The target was a LytTR family DNA-binding domain-containing protein from Eubacteriales.

Target sequence: MQTGFGSFFENDLCLPAHKFPINVNRTIILLDIRQIVYIETCCRSCIIHTVSRDYTENQLLGEYEKRLSSCGFYRIHKSYLINLNYISEMFPWANNSMAVKMQGFEKEILPVGREKIKQFKQIIGV

Starting nanobody (VHH), numbered sequentially along the chain: QVQLQESGGGLVQAGGSLRLSCAASGNTSSISLVGWYRQAPGKEREFVAAIIRNGITVYADSVKGRFTISRDNAKNTVYLQMNSLKPEDTAVYYCASNRGDYWGQGTQVTVSS

Here is the predicted structure of the unmutated complex.
Amino acid sequence: MQTGFGSFFENDLCLPAHKFPINVNRTIILLDIRQIVYIETCCRSCIIHTVSRDYTENQLLGEYEKRLSSCGFYRIHKSYLINLNYISEMFPWANNSMAVKMQGFEKEILPVGREKIKQFKQIIGV
Amino acid sequence: QVQLQESGGGLVQAGGSLRLSCAASGNTSSISLVGWYRQAPGKEREFVAAIIRNGITVYADSVKGRFTISRDNAKNTVYLQMNSLKPEDTAVYYCASNRGDYWGQGTQVTVSS
């Protein structure tokens, strides 16, 4: 399978059986990290957007970043951690900034933090 | 402004195969993810498989190795090849764009023992 970002798909194998445990209402759910599209902060929790459905976990976005950054995820903004394999579009945004849209979520415009733009461009080769 | 039309459902004996089709029309350039879901009587709708514009495919654990999702971009059609069918696969199968922005009408799959 060809991805748009070289070896990011192989980095999805950095966890045993591609499973990432989360705690939802006292239930441990083992998420397949290859199905995670992006994670965002909301009201002291994080919403994990997958190809099939959303999950909400009472957890800090930084904890996801720490555990997933070696698996093809990148924190583009204080509020957004994205799976690089799912970028749909990247485009200029107001005041010389950038934004992205994610596959399956194109109604949502995710800004790239000003301090992240240079490294982000290097990672994706633009 | 997207219409999805399923076809290919029917009655089949256990161990048999069916191929479902999901034909998309309208503003198909807005579709980046097509998924199959199924709902058996008295149960919640559950995810089966999805295909993303970039070619990534994902499957529910219950169907891995038996079902294959694919796409024909020229026909704007997504297929679900279902092999080694079991009575537990009996359900109405729905295709959906972008996790439910648009849904098809559903097609019945019945697997007899």

All structures and outcomes here were predicted computationally, and none was tested by experiment.

Variant 1 made two edits in the binder's CDR3, Arg99→Trp and Asp101→Gly. Predicted affinity fell sharply. In the parent sequence, Arg99 formed a salt bridge with target Asp54, hydrogen-bonded to the backbone of target Thr50, and lay against target Val51, Arg53 and Phe105. Binder Asp101 paired with target Lys107. The variant could not be placed reliably on the target. Neither new residue carried a charge, so losing the salt bridges was a likely cause. The starting design remained the parent sequence.

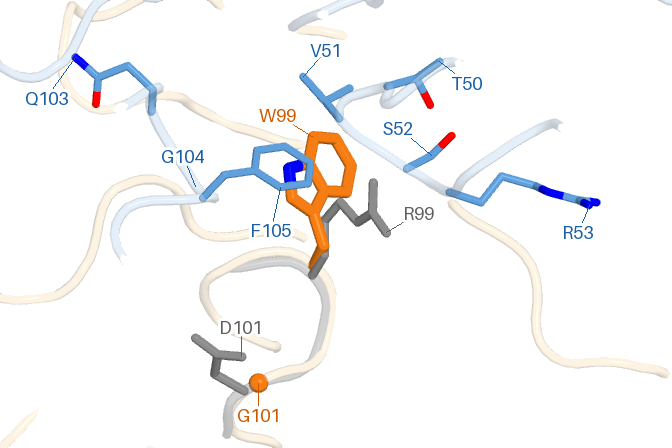
Arg99→Trp and Asp101→Gly overlaid on the parent pose, with old side chains in gray, new ones in orange and target residues, including Thr50, Val51, Arg53 and Phe105, in blue. The close-ups each come from a single predicted structure, whose polar contacts are dashed; the discussion ignores those that don't recur across predictions.

Variant 2 combined Tyr59→Phe in CDR2 with Asp101→Glu in CDR3, and was predicted to bind better. Binder Tyr59 had only grazed target Gln35, whereas Phe59 made a backbone hydrogen bond to it. Glu101 kept the salt bridge with target Lys107, and binder Tyr37 and Arg99 both gained contact with target Ser52. The extra methylene of glutamate may have let the charges meet more comfortably, although the two edits were not tested separately. This variant became the parent sequence.

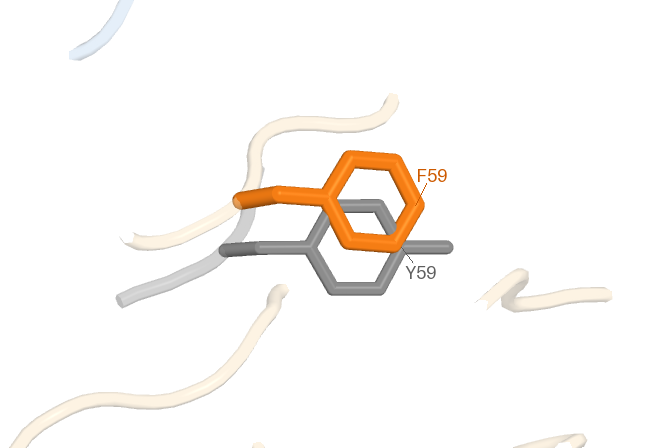
Tyr59→Phe in the binder, with no target residue near enough to be drawn.

Variant 3, with Phe59→His and Glu101→Asp, was disfavored by the calculation. Binder His59 lost the backbone hydrogen bond to target Gln35, while Asp101 still reached target Lys107. Packing shifted elsewhere, with the binder's framework residues Tyr37 and Phe47 losing contact with target Ser52 and Val51, respectively. The result fitted a preference for the longer acid at position 101, but the histidine could equally have been responsible. Neither edit was kept.

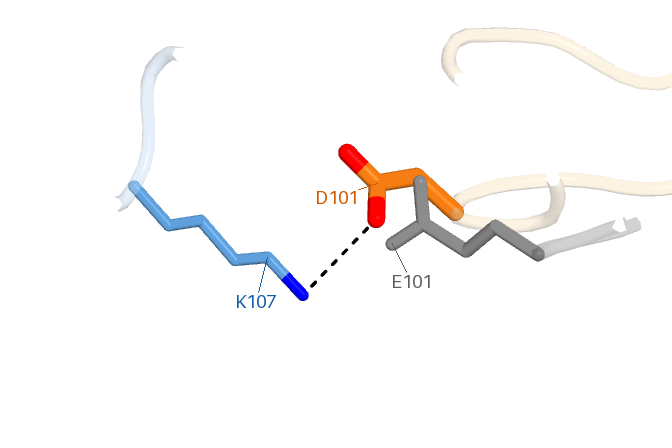
Glu101→Asp beside target Lys107.

Variant 4 introduced Ile52→Asp and Val58→Ile in CDR2. Predicted affinity was much lower. Binder Asp52 stayed against target Tyr86 and Gln103 and added a hydrogen bond to the latter, which may not have repaid the cost of stripping water from a carboxylate. Val58 had touched target Gln35 and Val51; the larger Ile58 traded Val51 for Arg34. Binder Arg53 gained hydrogen bonds, but those from binder Asn54 and Phe59 disappeared. The parent sequence was retained.

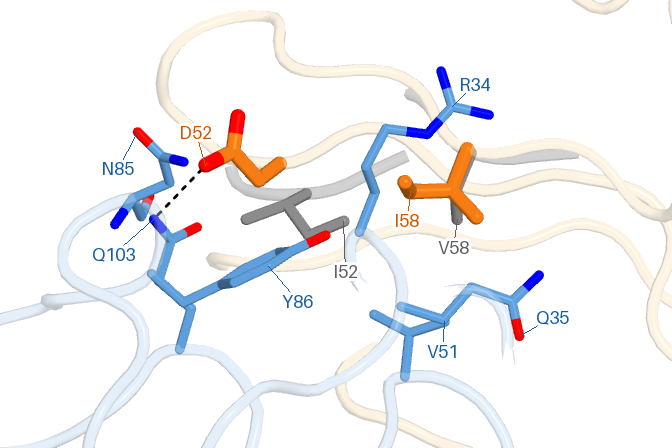
Val58→Ile and Ile52→Asp among target Arg34, Gln35, Val51, Tyr86 and Gln103.

Variant 5 carried Asn54→Thr and Val58→Asp, both in CDR2, and the pair was predicted to be very damaging. Binder Asn54 had hydrogen-bonded to the backbone of target Asn85, which the shorter threonine scarcely reached. Asp58 found a hydrogen bond to target Ser52 but left target Val51, as did binder Phe47. New polar contacts apparently failed to make up for the lost backbone bond and the disturbed nonpolar packing. Both edits were discarded.

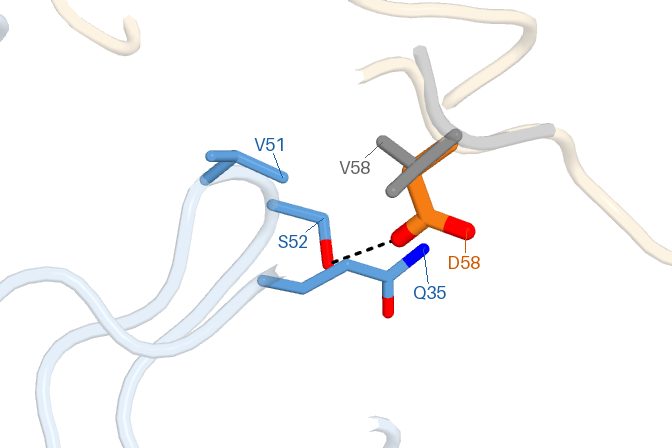
Val58→Asp near target Gln35, Val51 and Ser52, with the parent binder overlaid on the variant's pose.

Variant 6 paired Val58→Gln in CDR2 with Arg99→Ile in CDR3. It was predicted to bind far worse. No dependable complex emerged, leaving only the old contacts to interpret. Isoleucine could offer nonpolar surface, but could replace neither the arginine's salt bridge with target Asp54 nor its hydrogen bonds to the backbone of target Thr50 and Arg53. Glutamine also put a polar group where valine had met target Val51. The parent sequence stood.

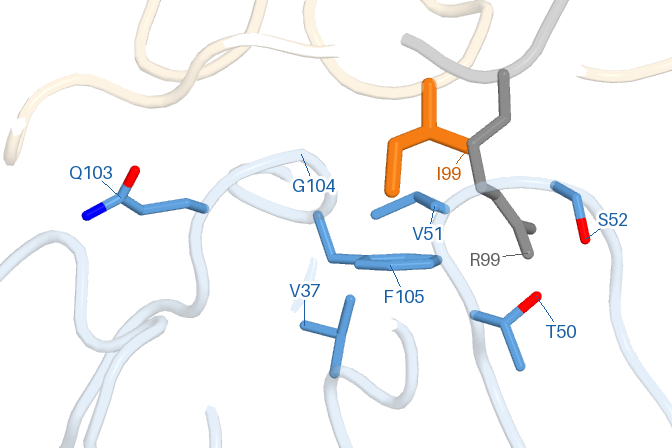
Arg99→Ile with target residues including Thr50, Val51, Ser52 and Phe105.

In variant 7, Leu33→Asn in CDR1 accompanied Ile56→Met in CDR2. The calculation strongly disfavored the combination. Binder Leu33 had rested on target Val51, and Ile56 on target Asn85, but the variant's binding geometry was uncertain. A polar amide would be a poor partner for valine, and flexible methionine might pack less firmly than branched isoleucine. Either could have contributed, and neither was carried forward.

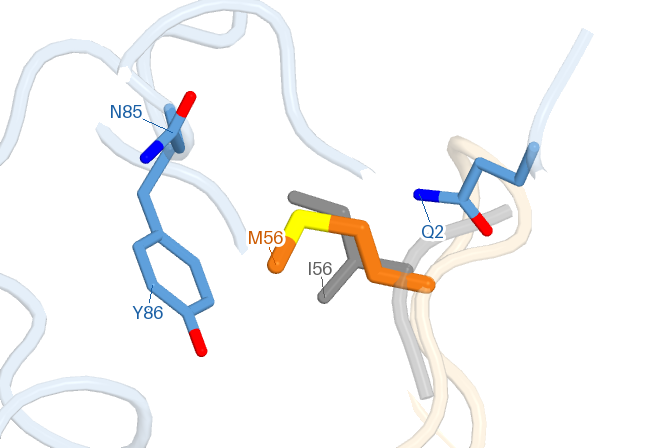
Ile56→Met with target Gln2, Asn85 and Tyr86.

Variant 8 made the CDR2 edits Gly55→Asp and Phe59→Tyr. Predicted affinity rose. Binder position 55 had no consistent target contact before or after, and Tyr59 kept the backbone hydrogen bond to target Gln35, so the edited residues' own contacts did not explain the result. Nearby, binder Ala50 gained contact with target Val51, and binder Arg53 gained a hydrogen bond to target Ser88 and a backbone hydrogen bond to target Gln103. Replacing a flexible glycine may have steadied the loop. The variant was adopted as the parent sequence.

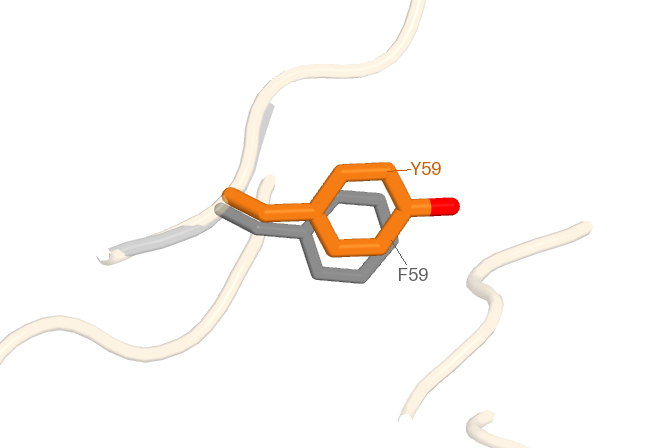
Phe59→Tyr in the binder, with no target residue within drawing distance.

Variant 9 contained Ile52→Leu and Arg53→Asn in CDR2, and its predicted affinity was lower. Leu52 touched target Tyr86 and Gln103 as isoleucine had. Binder Asn53 preserved the backbone hydrogen bond to target Gln103 but lacked the arginine's hydrogen bond to target Ser88 and salt bridge with target Glu106. Binder Ala50 also drew away from target Val51. The shorter, neutral residue at 53 was a plausible cause, though leucine's different shape may have mattered too. The edits were dropped.

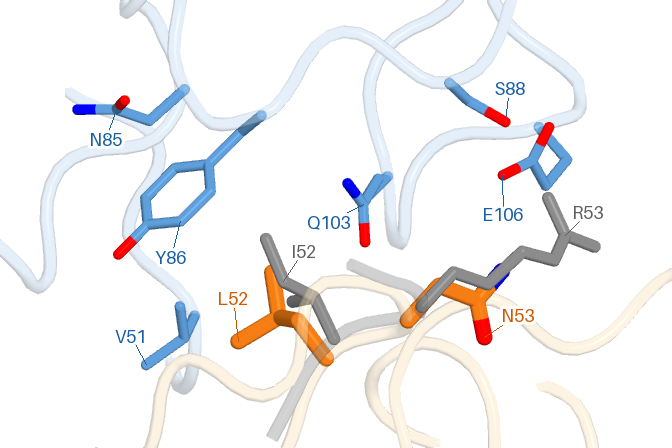
Ile52→Leu and Arg53→Asn with target residues including Tyr86, Ser88, Gln103 and Glu106.

Variant 10 brought Ile52→Phe and Thr57→Ser into CDR2 and was favored by the calculation. Binder Phe52 kept the contacts with target Tyr86 and Gln103 and extended to target Val37 and Val51, suggesting that the ring filled this largely nonpolar patch more completely. Ser57 made a backbone hydrogen bond to target Arg34, where threonine had made no lasting contact. Binder Ile56 also gained target Tyr86, although binder Ala50 lost target Val51. Either edit could have helped, and both passed into the new parent sequence.

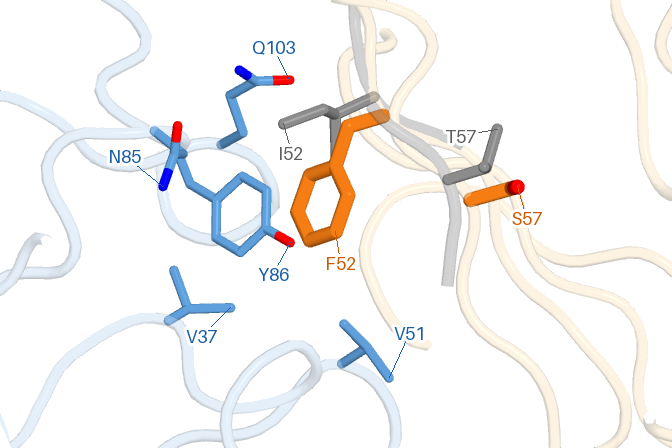
Ile52→Phe and Thr57→Ser with target Val37, Val51, Asn85, Tyr86 and Gln103.

Variant 11 joined Ile56→Trp in CDR2 to Glu101→Ile in CDR3. Predicted affinity fell steeply, and no trustworthy arrangement of the complex was found. Binder Ile56 had fitted against target Asn85 and Tyr86, where tryptophan may have been too bulky. Isoleucine at 101 removed the negative charge that had paired with target Lys107. The parent sequence was unchanged.

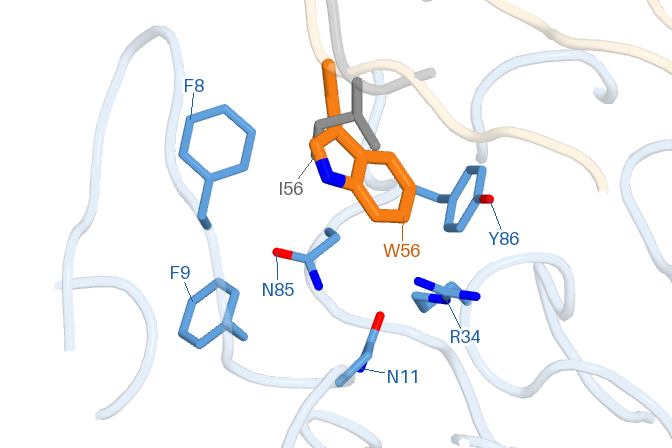
Ile56→Trp with target residues including Phe8, Phe9, Asn85 and Tyr86.

Variant 12, with Leu33→Phe in CDR1 and Arg99→Glu in CDR3, was predicted to bind much worse. Its contacts could not be assigned with confidence. In the parent geometry, Glu99 would have turned the attraction to target Asp54 into a repulsion. Phenylalanine might also have crowded the space that binder Leu33 had occupied beside target Val51 and Gly104. Neither edit was retained.

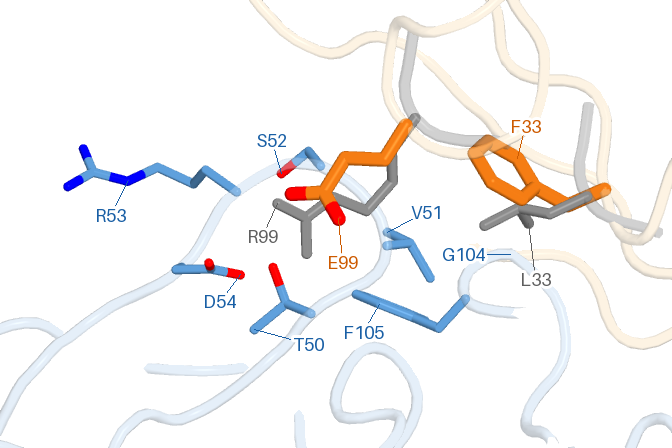
Arg99→Glu and Leu33→Phe overlaid on the parent pose, with target residues including Val51, Asp54, Gly104 and Phe105.

Variant 13 altered adjacent CDR3 residues through Asn98→Leu and Arg99→Tyr. The edits were predicted to be severely damaging, and the binder had no well-defined position on the target. Binder Asn98 had lain against target Gly104. Tyrosine could supply bulk and a hydroxyl, but no positive charge for target Asp54. Aromatic, aliphatic and acidic replacements of Arg99 had now all fared badly, which pointed to a need for arginine, although each had come with a second edit. The parent sequence was kept.

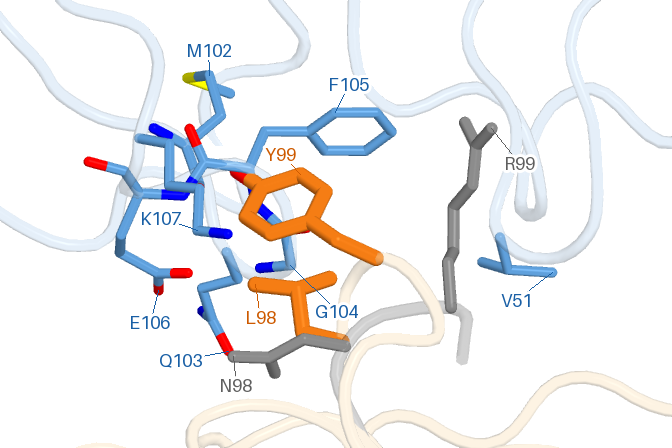
Arg99→Tyr and Asn98→Leu overlaid on the parent pose, with target Val51 and the stretch from Met102 to Lys107.

Variant 14 carried Phe52→Tyr and Ile56→Leu in CDR2. Its predicted affinity was far lower. Although both edits were chemically conservative, they yielded no reliable binding mode to inspect. The added hydroxyl may have been unwelcome near target Val37 and Val51, or leucine's different branching may have spoiled the fit against target Asn85 and Tyr86. Both were set aside.

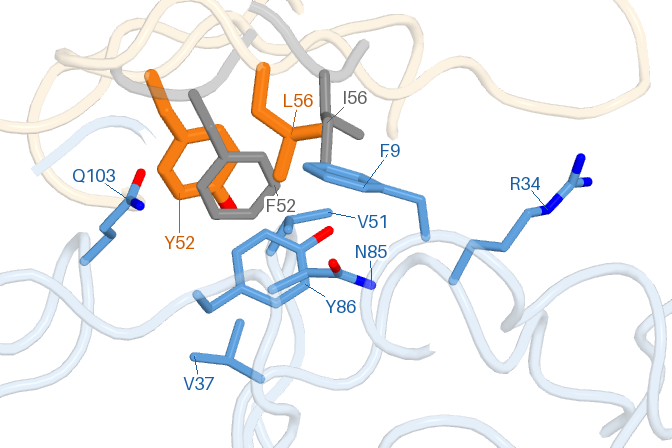
Phe52→Tyr and Ile56→Leu with target residues including Val37, Val51, Asn85 and Tyr86.

Variant 15 combined Leu33→Met in CDR1 with Phe52→Leu in CDR2 and was heavily disfavored. Binder Met33 held on to target Val51 but lost target Gly104. Leu52 retained target Tyr86 and Gln103 without reaching Val37 or Val51. Binder Ile56 and Val58 also lost contact with target Tyr86 and Val51, respectively. This thinner packing supported the value of a ring at 52, without separating it from the effect of methionine. The parent sequence stayed in place.

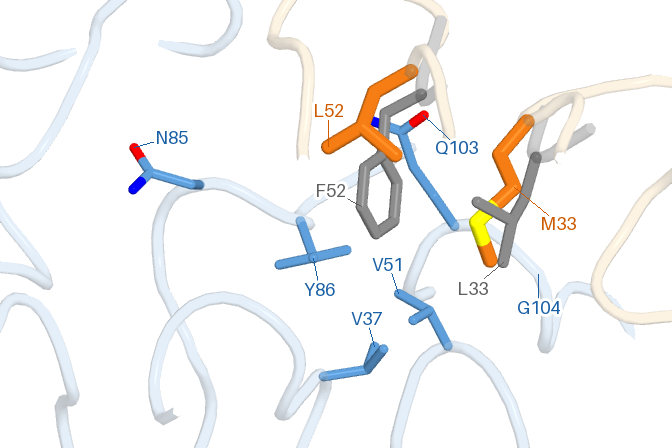
Phe52→Leu and Leu33→Met with target residues including Val37, Val51, Tyr86 and Gly104.

Variant 16 introduced Ala50→Pro and Asn54→Tyr in CDR2. Predicted affinity fell a long way, and the variant's placement was unresolved. Binder Ala50 had only brushed target Val51, so any harm from proline probably came through the binder's own backbone, where it removed an amide hydrogen and restricted rotation. The much larger Tyr54 may have been unable to reproduce the hydrogen bond to the backbone of target Asn85. The edits were not taken up.

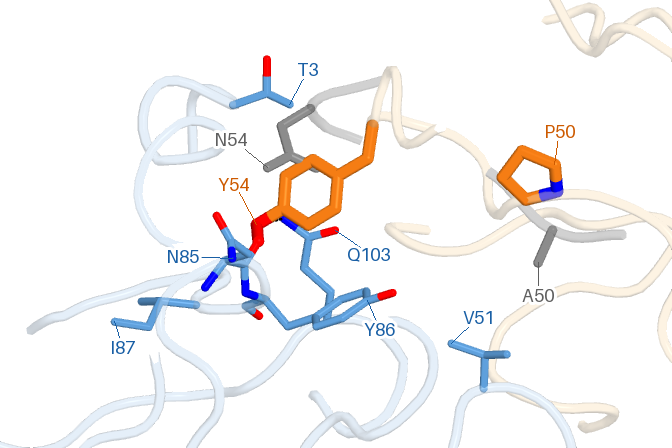
Asn54→Tyr and Ala50→Pro with target residues including Val51, Asn85, Tyr86 and Ile87.

The best design overall was variant 10, which was predicted to bind far better than the starting nanobody and had a confidently modelled interface. It carried Ile52→Phe, Gly55→Asp, Thr57→Ser and Asp101→Glu, with position 59 back at its original tyrosine.

Final sequence: QVQLQESGGGLVQAGGSLRLSCAASGNTSSISLVGWYRQAPGKEREFVAAIFRNDISVYADSVKGRFTISRDNAKNTVYLQMNSLKPEDTAVYYCASNRGEYWGQGTQVTVSS

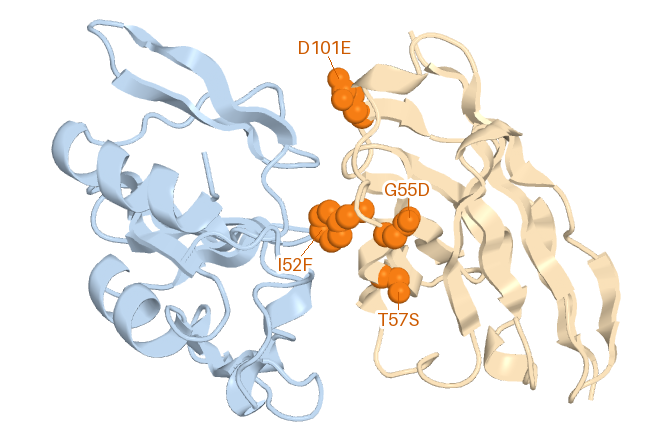
The whole final complex, with the target in pale blue, the binder in pale orange and the side chains that differ from the start as orange spheres.

The predictions favored a binder that surrounded target Val51 with nonpolar side chains, here Leu33, Phe47, Phe52 and Val58. Phenylalanine at 52 also spanned target Val37, Tyr86 and Gln103, while binder Ile56 covered target Asn85 and Tyr86. Complementary charges flanked this patch: binder Arg99 with target Asp54, an acid at binder 101, possibly best as glutamate, with target Lys107, and the unedited binder Asp61 and Lys64 with target Lys19 and Asp32. The favored CDR2 kept Asn54 bonded to the backbone of target Asn85 and made backbone hydrogen bonds from binder positions 53, 57 and 59, suggesting that loop shape mattered alongside side-chain chemistry.

Because every variant carried two edits, preferences at single positions remained inferences. Within that limit, the predictions argued against replacing binder Arg99 or Asn54, removing the charge at 101, placing proline at 50, or adding polar groups at 33, 52 or 58. Even modest changes of shape at 33, 56 and 58 appeared only in disfavored variants, so the calculation favored keeping leucine, isoleucine and valine there, respectively.